# A nanobody against a Tsi6 domain-containing protein

A single phenylalanine is the only aromatic residue in this site on a bacterial Tsi6 domain-containing protein. It shares a mostly helical surface with aliphatic side chains and with charges of both signs. The binder is a 124-residue nanobody (VHH), numbered sequentially along its chain rather than by an antibody scheme. All structures and binding outcomes here are computed, and none has been checked by experiment.

Target sequence: MTKDKAIDIVVYTLEKSFEILQNNSTWQPIVSVRNQLKYILEALRNENDRFKLNEINIGLYAVREFENDYNDFADRLHEVSGICRLMIKGKL

Starting nanobody: QVQLVESGGGLVQAGGSLRLSCAASERTVGIVGMGWFRQAPGKEREFVAAIDWIERNTDYADSVKGRFTISRDNNKNTISLQMNSLKPEDTAVYYCAARLGLKDMSREENVDHWGQGTQVTVSS

In silico complex, binder last:
């Protein structure tokens, strides 16, 4: 997986997170996922540090909160979780 | 490299309207926002308007609020700027701008790619 492809996946997933629920939603799972996706994008672009990558839990949210009602979005969260694992290993 | 192509500039009388468009190339991986800056002769380039892809928020310079409207096209790689109630002070070269990062686009240093510019001239 290239860095450009990874960026494209993260941007798409972040866009979808604002498509499926209102921008001003206070529902904690979507708020948390949106914030984590923003951080991952910044870290992937070297616009933020990588110290919080080990705290990313969007894959857990995908299973618990999104897979039944937002299956395609849950699949995207699993892809981004995989990107985070590559970033932690220094492969991205 | 991202390529931005502006269109819609021209000459218009004060009180008139123009619509600018900017299309980003299909090679534009990871664009998260687009917008417009302008530069009048002898002045620094200034922010006009921006639209965020991610949260779909818009932002405007105070000098254009209520007169200008930025929008994103259905094909998602094109923005437009509808400019109403134009004033001679709006005369400038208008530059399309694209952002790849999540930083505040109203600051010129956060723009990643620029178009070539299109002239807007507002006559009295």
């Amino acid at each position: 997986m290239t860095k450009d492809k990874a960026i494209d996946i993260v941007v798409y997933t972040l866009e979808k997170s604002f498509e499926i629920l209102q921008n001003n939603s206070t529902w904690q799972p979507i708020v948390s996922v949106r914030n984590q996706l923003k951080y991952i994008l910044e870290a992937l672009r070297n616009e933020n540090d990588r110290f919080k990558l080990n705290e990313i839990n969007i894959g857990l949210y995908a299973v618990r909160e999104f897979e039944n009602d937002y299956n395609d979005f849950a699949d995207r969260l699993h892809e981004v979780s995989g990107i985070c694992r590559l970033m932690i290993k220094g492969k991205l | 490299q991202v390529q931005l192509v502006e269109s819609g500039g021209g000459l218009v009388q004060a009180g008139g309207s123009l619509r600018l468009s900017c299309a980003a190339s299909e090679r534009t991986v990871g664009i998260v926002g687009m917008g417009w800056f302008r530069q009048a002769p002898g002045k620094e380039r200034e922010f006009v308007a921006a639209i965020d892809w991610i949260e779909r928020n818009t932002d405007y310079a105070d000098s254009v609020k209520g007169r200008f409207t930025i929008s994103r096209d259905n094909n998602k790689n094109t923005i437009s700027l509808q400019m109403n109630s134009l004033k001679p002070e709006d005369t400038a070269v208008y530059y399309c701008a694209a952002r790849l990062g999540l930083k505040d686009m109203s600051r010129e240093e956060n723009v990643d790619h620029w178009g070539q510019g299109t002239q807007v001239t507002v006559s009295s």

In the starting model, the nanobody's CDR2 covers that phenylalanine, F18. Binder I54 rests against target L14 and F18. Binder E55 also lies on F18, with a salt bridge to target K38 and a backbone hydrogen bond to N23, while binder R56 leans on target E19. In CDR1, V29 and V32 meet target D4 and V11, respectively. Framework R72 pairs with target E15. In CDR3, L100 holds target R45 and L102 lies across target K38, L41 and E42.

Swaps always refer to the nanobody. Each mutant is built on, and compared with, the parent sequence, meaning the best design up to that point.

## CDR2 and the surface around F18

W53K+R56G is predicted to be harmless, with no real gain either, so the parent sequence stays. Binder W53 only grazes target E15, whereas lysine lies against it and forms a salt bridge. Glycine at 56 gives up the arginine's contact with target E19. A gain at one glutamate may offset a loss at the other, though neither swap is tested alone.

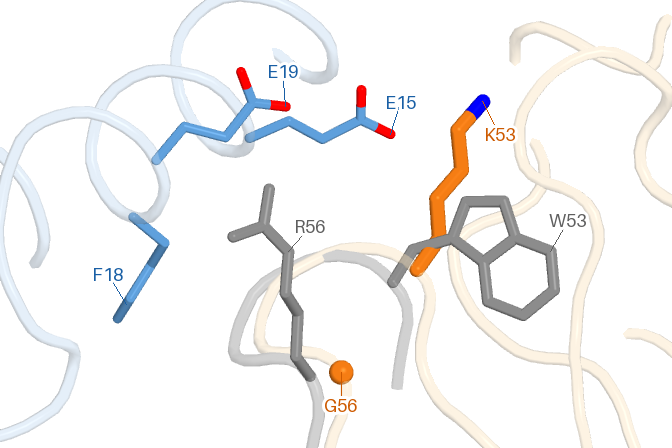
R56G and W53K near target E15, F18 and E19, with old side chains in gray, new ones in orange and target residues in blue. Only one of the repeated predictions is pictured each time, with dashes for its possible hydrogen bonds; the text follows the consensus of the predictions, so the two can differ.

G30E+I54M+G101N is predicted to bind much worse. The mutant cannot be placed reliably on the target, so its contacts are unknown. In the parent sequence, G30 skims target I7, D8 and V11, G101 skims target R45 and E47, and I54 covers L14 and F18. A glutamate near D8 could be repelled, and either glycine may have little room for a side chain.

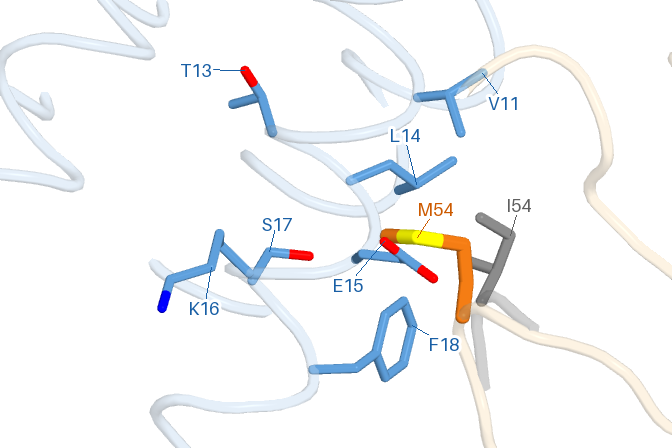
I54M laid onto the earlier design's pose, with target residues including V11, L14, E15 and F18.

With E55Q alone, the nanobody is predicted to bind worse. The model no longer settles on a binding mode. Glutamine is about the size of glutamate but neutral, so it cannot keep the salt bridge to target K38. This suggests that the charge at 55 matters beyond simply covering F18.

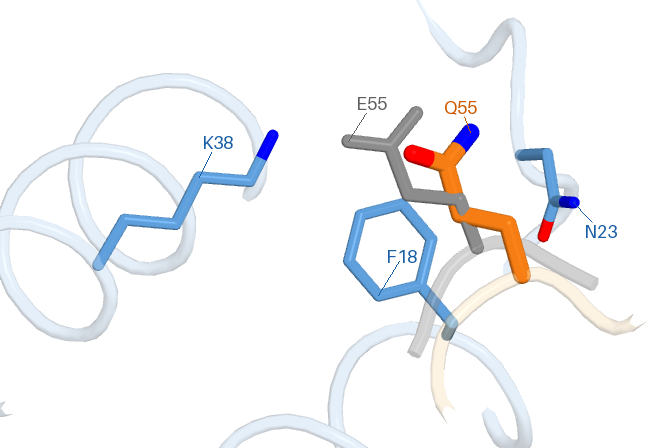
E55Q beside target F18, N23 and K38.

I54M by itself is predicted to be harmful. Again the placement is uncertain. Methionine is hydrophobic like isoleucine, but longer, unbranched and more flexible, so the patch formed by target L14 and F18 seems to select for shape as well as hydrophobicity.

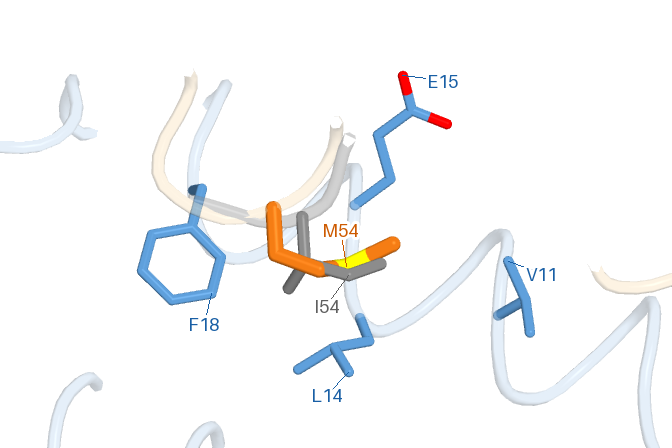
I54M among target V11, L14, E15 and F18.

The mutant I31Y+W53Y+I54M is predicted to bind far worse. It yields no trustworthy complex. Binder I31 and W53 start out with only glancing contacts, to target V11 and E15. The drop exceeds that of I54M alone, so one or both tyrosines probably add to it. The starting design remains the parent sequence.

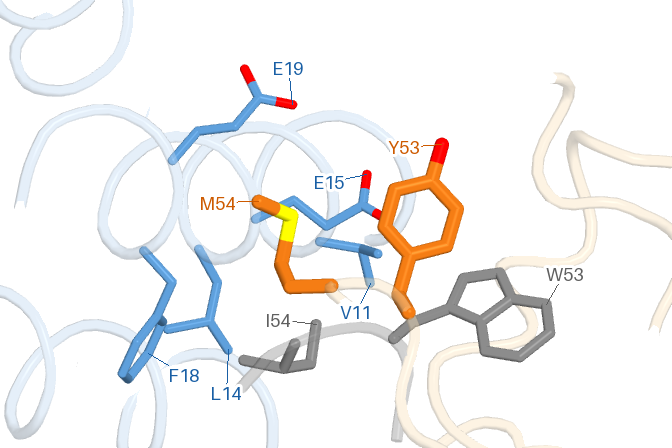
I54M and W53Y laid onto the earlier design's pose, near target L14, E15, F18 and E19.

## CDR1 and the rim of the interface

V29S+I31L+G101S is predicted to bind much better and becomes the parent sequence. Binder V29 presses against target D4, while serine only brushes D4 and D8. L31 stays at the edge of target V11, and S101 at the edge of R45 and E47, much like the residues they replace. Elsewhere, binder W53 settles more closely on target E15. A small polar residue may suit the aspartates better than valine does, but these modest changes do not explain so large a gain, and no single swap can take the credit.

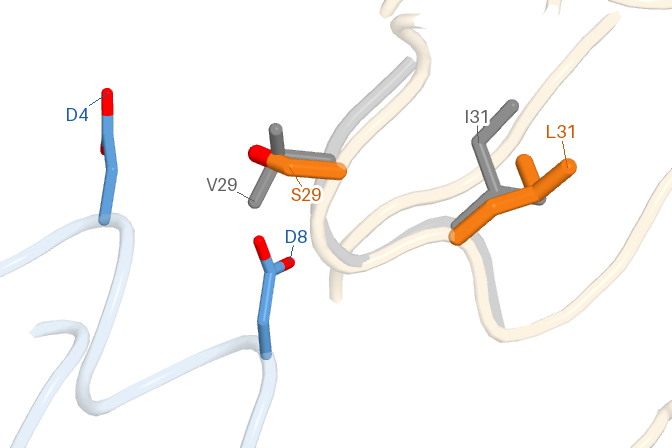
V29S and I31L, with target D4 and D8.

N57S is predicted to be helpful and is carried forward. Neither asparagine nor serine at this CDR2 position keeps in touch with the target. The neighbouring binder residue R56, however, gains a hydrogen bond to the backbone of target E15. The effect is probably indirect, perhaps through the way the loop presents its arginine.

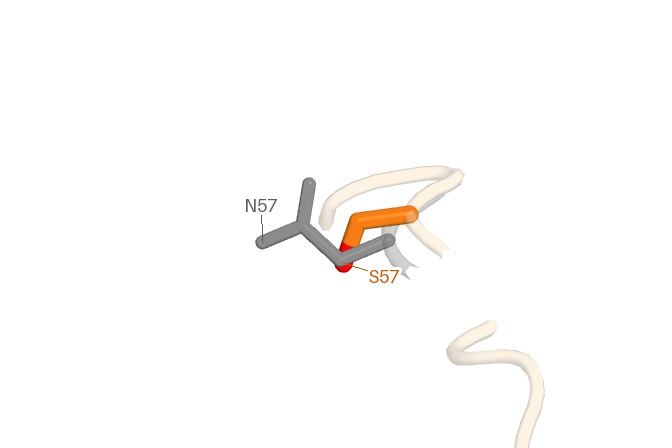
N57S, with no target residue close enough to be drawn.

Adding W53F+D112N gives a nanobody that is predicted to bind better, and both swaps are kept. Phenylalanine makes lighter contact with target E15 than tryptophan does. Position 112, in CDR3, stays clear of the target before and after losing its negative charge. These contacts do not account for the improvement.

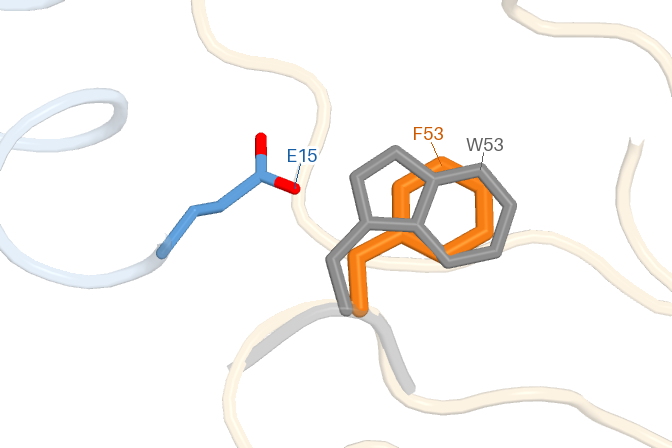
W53F next to target E15.

CDR2 now sits differently from the starting model. Binder I54 rests on target L14 and makes a backbone hydrogen bond to R34. Binder E55 forms salt bridges with target R34 and K38, and binder R56 lies over F18 while pairing with target E19.

## The tip of CDR2

L31I+I54T+L100R is predicted to be very harmful. Binder I31 lightly touches target V11 and E15. T54 keeps the isoleucine's contacts with target L14 and R34, but offers the leucine a smaller, more polar surface. R100 retains the backbone hydrogen bond to target R45 and gains a salt bridge to D4, yet it also brings a positive charge close to R45. That repulsion, or poorer burial at 54, could outweigh the new ion pair.

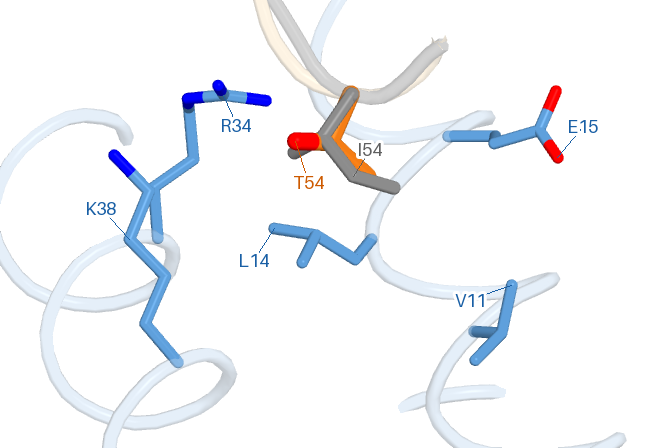
I54T among target V11, L14, E15, R34 and K38.

The single swap I54H is predicted to bind much worse. Histidine touches target L14 and F18 but lacks the backbone hydrogen bond to R34, and its neighbours shift. Binder E55 loses its salt bridge to R34, moving onto F18 and making a backbone hydrogen bond to target N23. Binder R56 leaves F18 and leans on E19. A flat, polar ring apparently fits this spot poorly and pushes the loop back toward its starting arrangement.

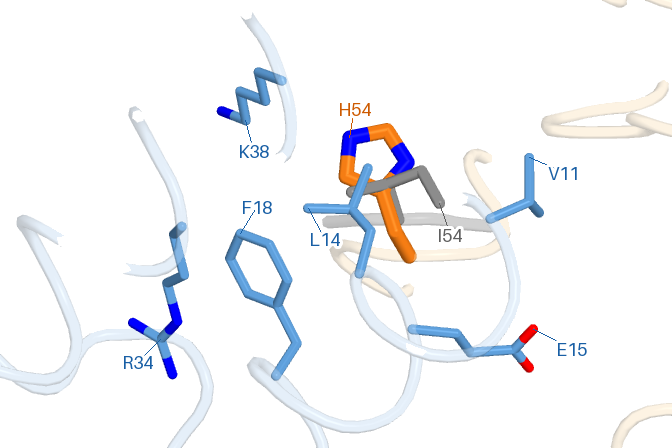
I54H with target residues including L14, F18, R34 and K38.

For V32G+F53L+R56Y, the prediction is far worse binding. No dependable arrangement of the complex emerges. Glycine removes the side chain that covers target V11, and tyrosine cannot replace the arginine's salt bridge to target E19. Either loss could matter, as could the leucine at 53, where phenylalanine only grazes target E15.

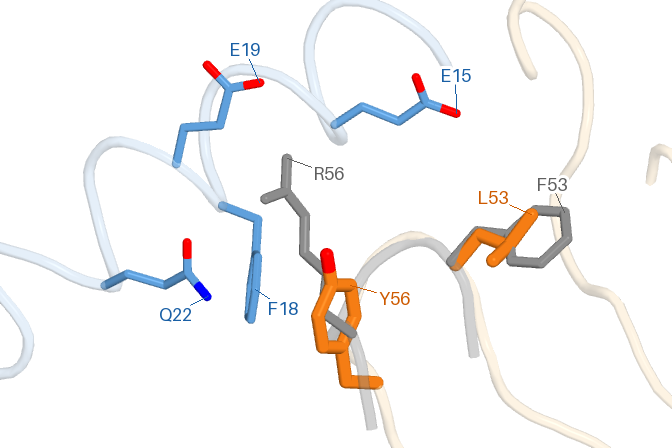
R56Y and F53L near target E15, F18, E19 and Q22.

E55D+L100D+S101R is predicted to be strongly harmful. Aspartate keeps the charge at 55 but is one carbon shorter, and it lies on target F18 without bridging to R34 or K38. In CDR3, D100 keeps the backbone hydrogen bond to target R45 and nestles against it, while R101 turns a faint contact with target E47 into a salt bridge. These additions do not rescue the mutant, which suggests that reach at 55 may count alongside charge.

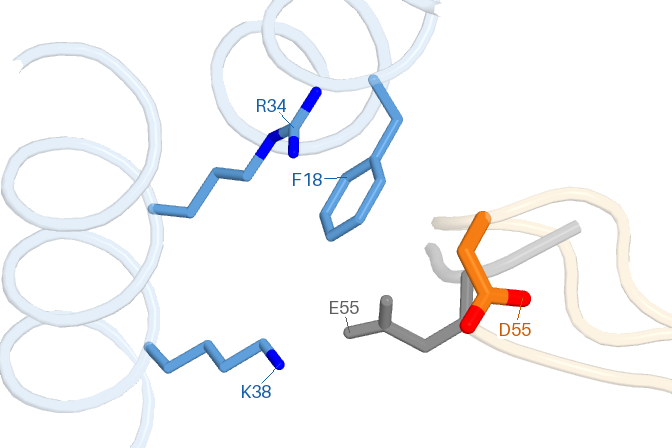
E55D beside target F18, R34 and K38.

The pair E55N+R56G is predicted to bind far worse. It removes the salt bridges from CDR2 to target R34, K38 and E19. N55 instead lies on F18 with a backbone hydrogen bond to target N23, and G56 has no lasting contact. Binder I54 picks up F18 but loses its hydrogen bond to R34. Covering the aromatic ring seems a poor substitute for pairing with the charges around it.

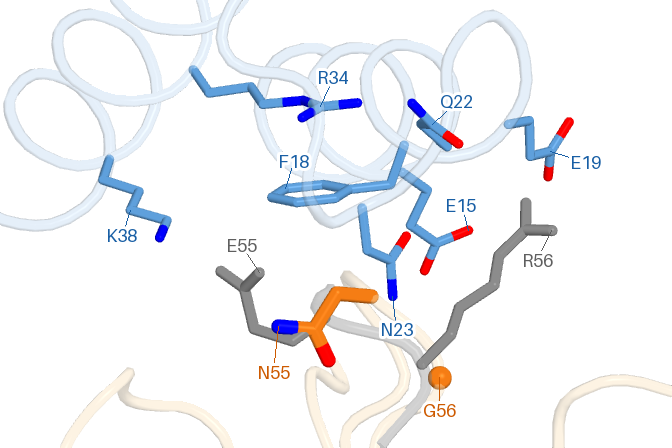
E55N and R56G with target residues including F18, E19, N23, R34 and K38.

S29N+R56K is predicted to bind worse. Binder S29 brushes target D4, D8 and R45, while asparagine brushes only D8. Lysine preserves the salt bridge to target E19 but no longer covers F18. Binder I54 and E55 move onto the ring and both lose their links to target R34, with E55 gaining the backbone hydrogen bond to N23. Arginine's broad, flat end may help hold the loop in place, although the swap at 29 could also contribute.

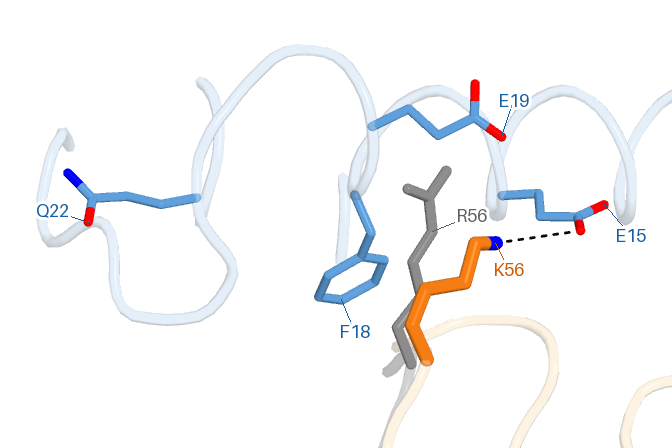
R56K near target E15, F18, E19 and Q22.

Changing the whole tip with I54F+E55N+R56S is predicted to be very harmful. The resulting complex is too uncertain to read contacts from. A bulky ring replaces the isoleucine against target L14, and neither N55 nor S56 has a charge to offer target R34, K38 or E19. The parent sequence is still the one that gained W53F+D112N.

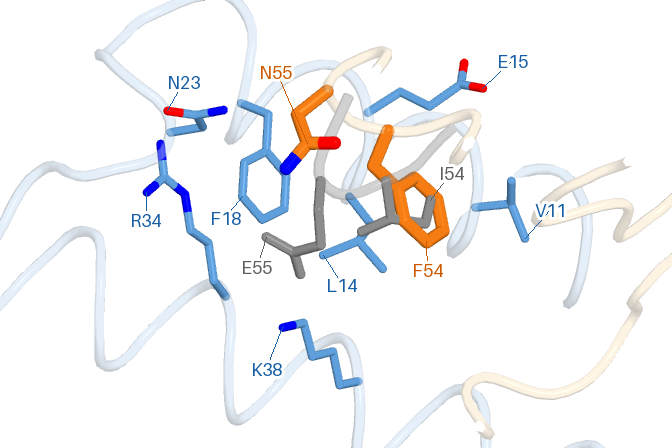
I54F and E55N with target residues including L14, F18, R34 and K38.

## CDR3 and the surface from K38 to E47

S101P is predicted to be harmful. Serine barely reaches target E47, and proline makes similarly faint contacts with R45 and E47, so the contacts say little. Proline restricts the backbone and lacks an amide hydrogen, which might disturb the loop between binder L100 and L102.

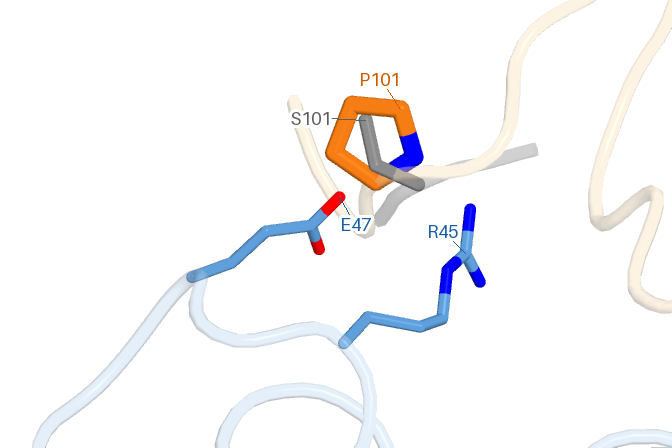
S101P near target R45 and E47.

With R56G+L100D, the nanobody is predicted to bind much worse. Glycine loses the salt bridge to target E19 and keeps only a trace of contact with F18. D100 holds the backbone hydrogen bond to target R45 and lies against it, but forms no salt bridge. R56G is tolerated alongside W53K in the starting design, so the cost here may reflect the arginine's larger role in this parent sequence, the missing lysine, or the aspartate at 100.

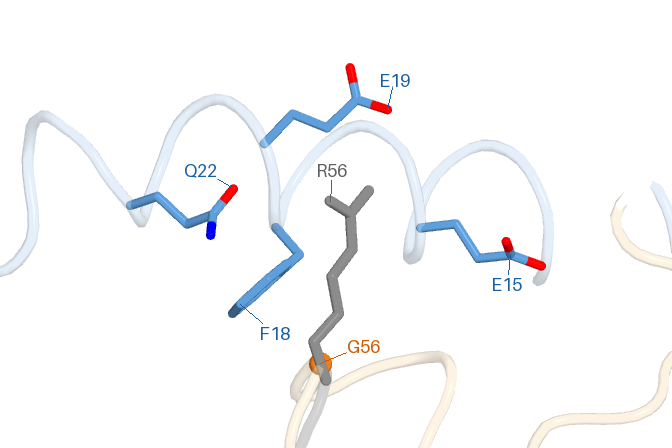
R56G near target E15, F18, E19 and Q22.

S29N+I54M+L102I is predicted to bind far worse. The model finds no convincing placement. Binder L102 normally spans target K38, L41 and E42, and isoleucine, which branches closer to the backbone, may fit there less well. However, I54M is already predicted to be harmful on its own and S29N also appears in a weaker mutant, so the cost of L102I is unknown.

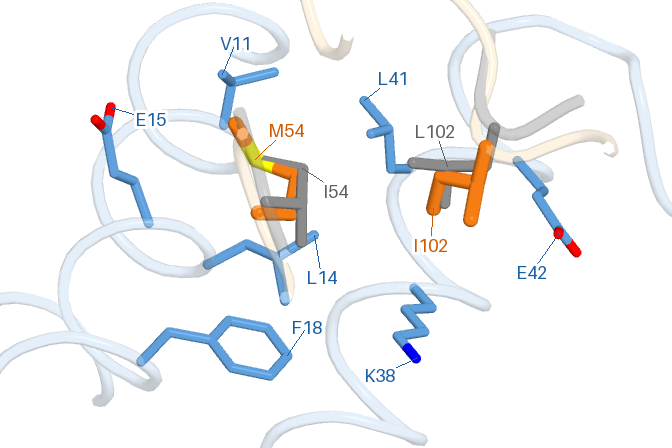
I54M and L102I with target residues including L14, F18, K38, L41 and E42.

## What this target wants from a binder

The best design carries V29S+I31L+W53F+N57S+G101S+D112N. It is predicted to bind much better than the starting nanobody, and its interface is modelled with confidence.

Final nanobody: QVQLVESGGGLVQAGGSLRLSCAASERTSGLVGMGWFRQAPGKEREFVAAIDFIERSTDYADSVKGRFTISRDNNKNTISLQMNSLKPEDTAVYYCAARLSLKDMSREENVNHWGQGTQVTVSS

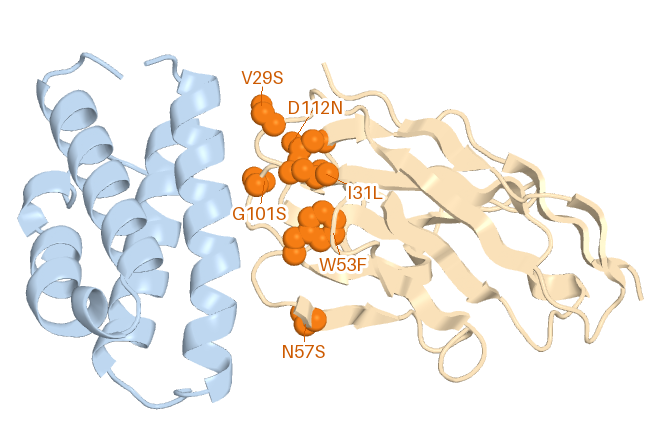
The whole final complex, with the target in pale blue, the binder in pale orange and side chains that differ from the start as orange spheres.

The predictions favor a CDR2 tip that matches both the hydrophobic patch and its charged border. Binder position 54 prefers a compact, branched aliphatic residue, isoleucine, against target L14. Position 55 prefers glutamate, with the charge and length to reach target R34 and K38. Position 56 is best served by arginine, which covers target F18 and pairs with E19. The evidence is firmest at 54 and 55, where single swaps are tested.

Around this core, the modelled interface uses binder G30 for backbone hydrogen bonds to target D8 and R45, and V32 to cover target V11. Binder R72 pairs with target E15, L100 makes a backbone hydrogen bond to R45, and L102 supplies an aliphatic surface for target K38, L41 and E42. None of these binder positions is varied alone.

The predicted gains come from modest changes at or beyond the rim, including serines at 29, 57 and 101. The predictions disfavor methionine or histidine at 54, loss of the charge at 55 and proline at 101. Charged residues at 100 occur only in much weaker combinations, and a new salt bridge at the rim is not enough to expect better binding when the core is altered too.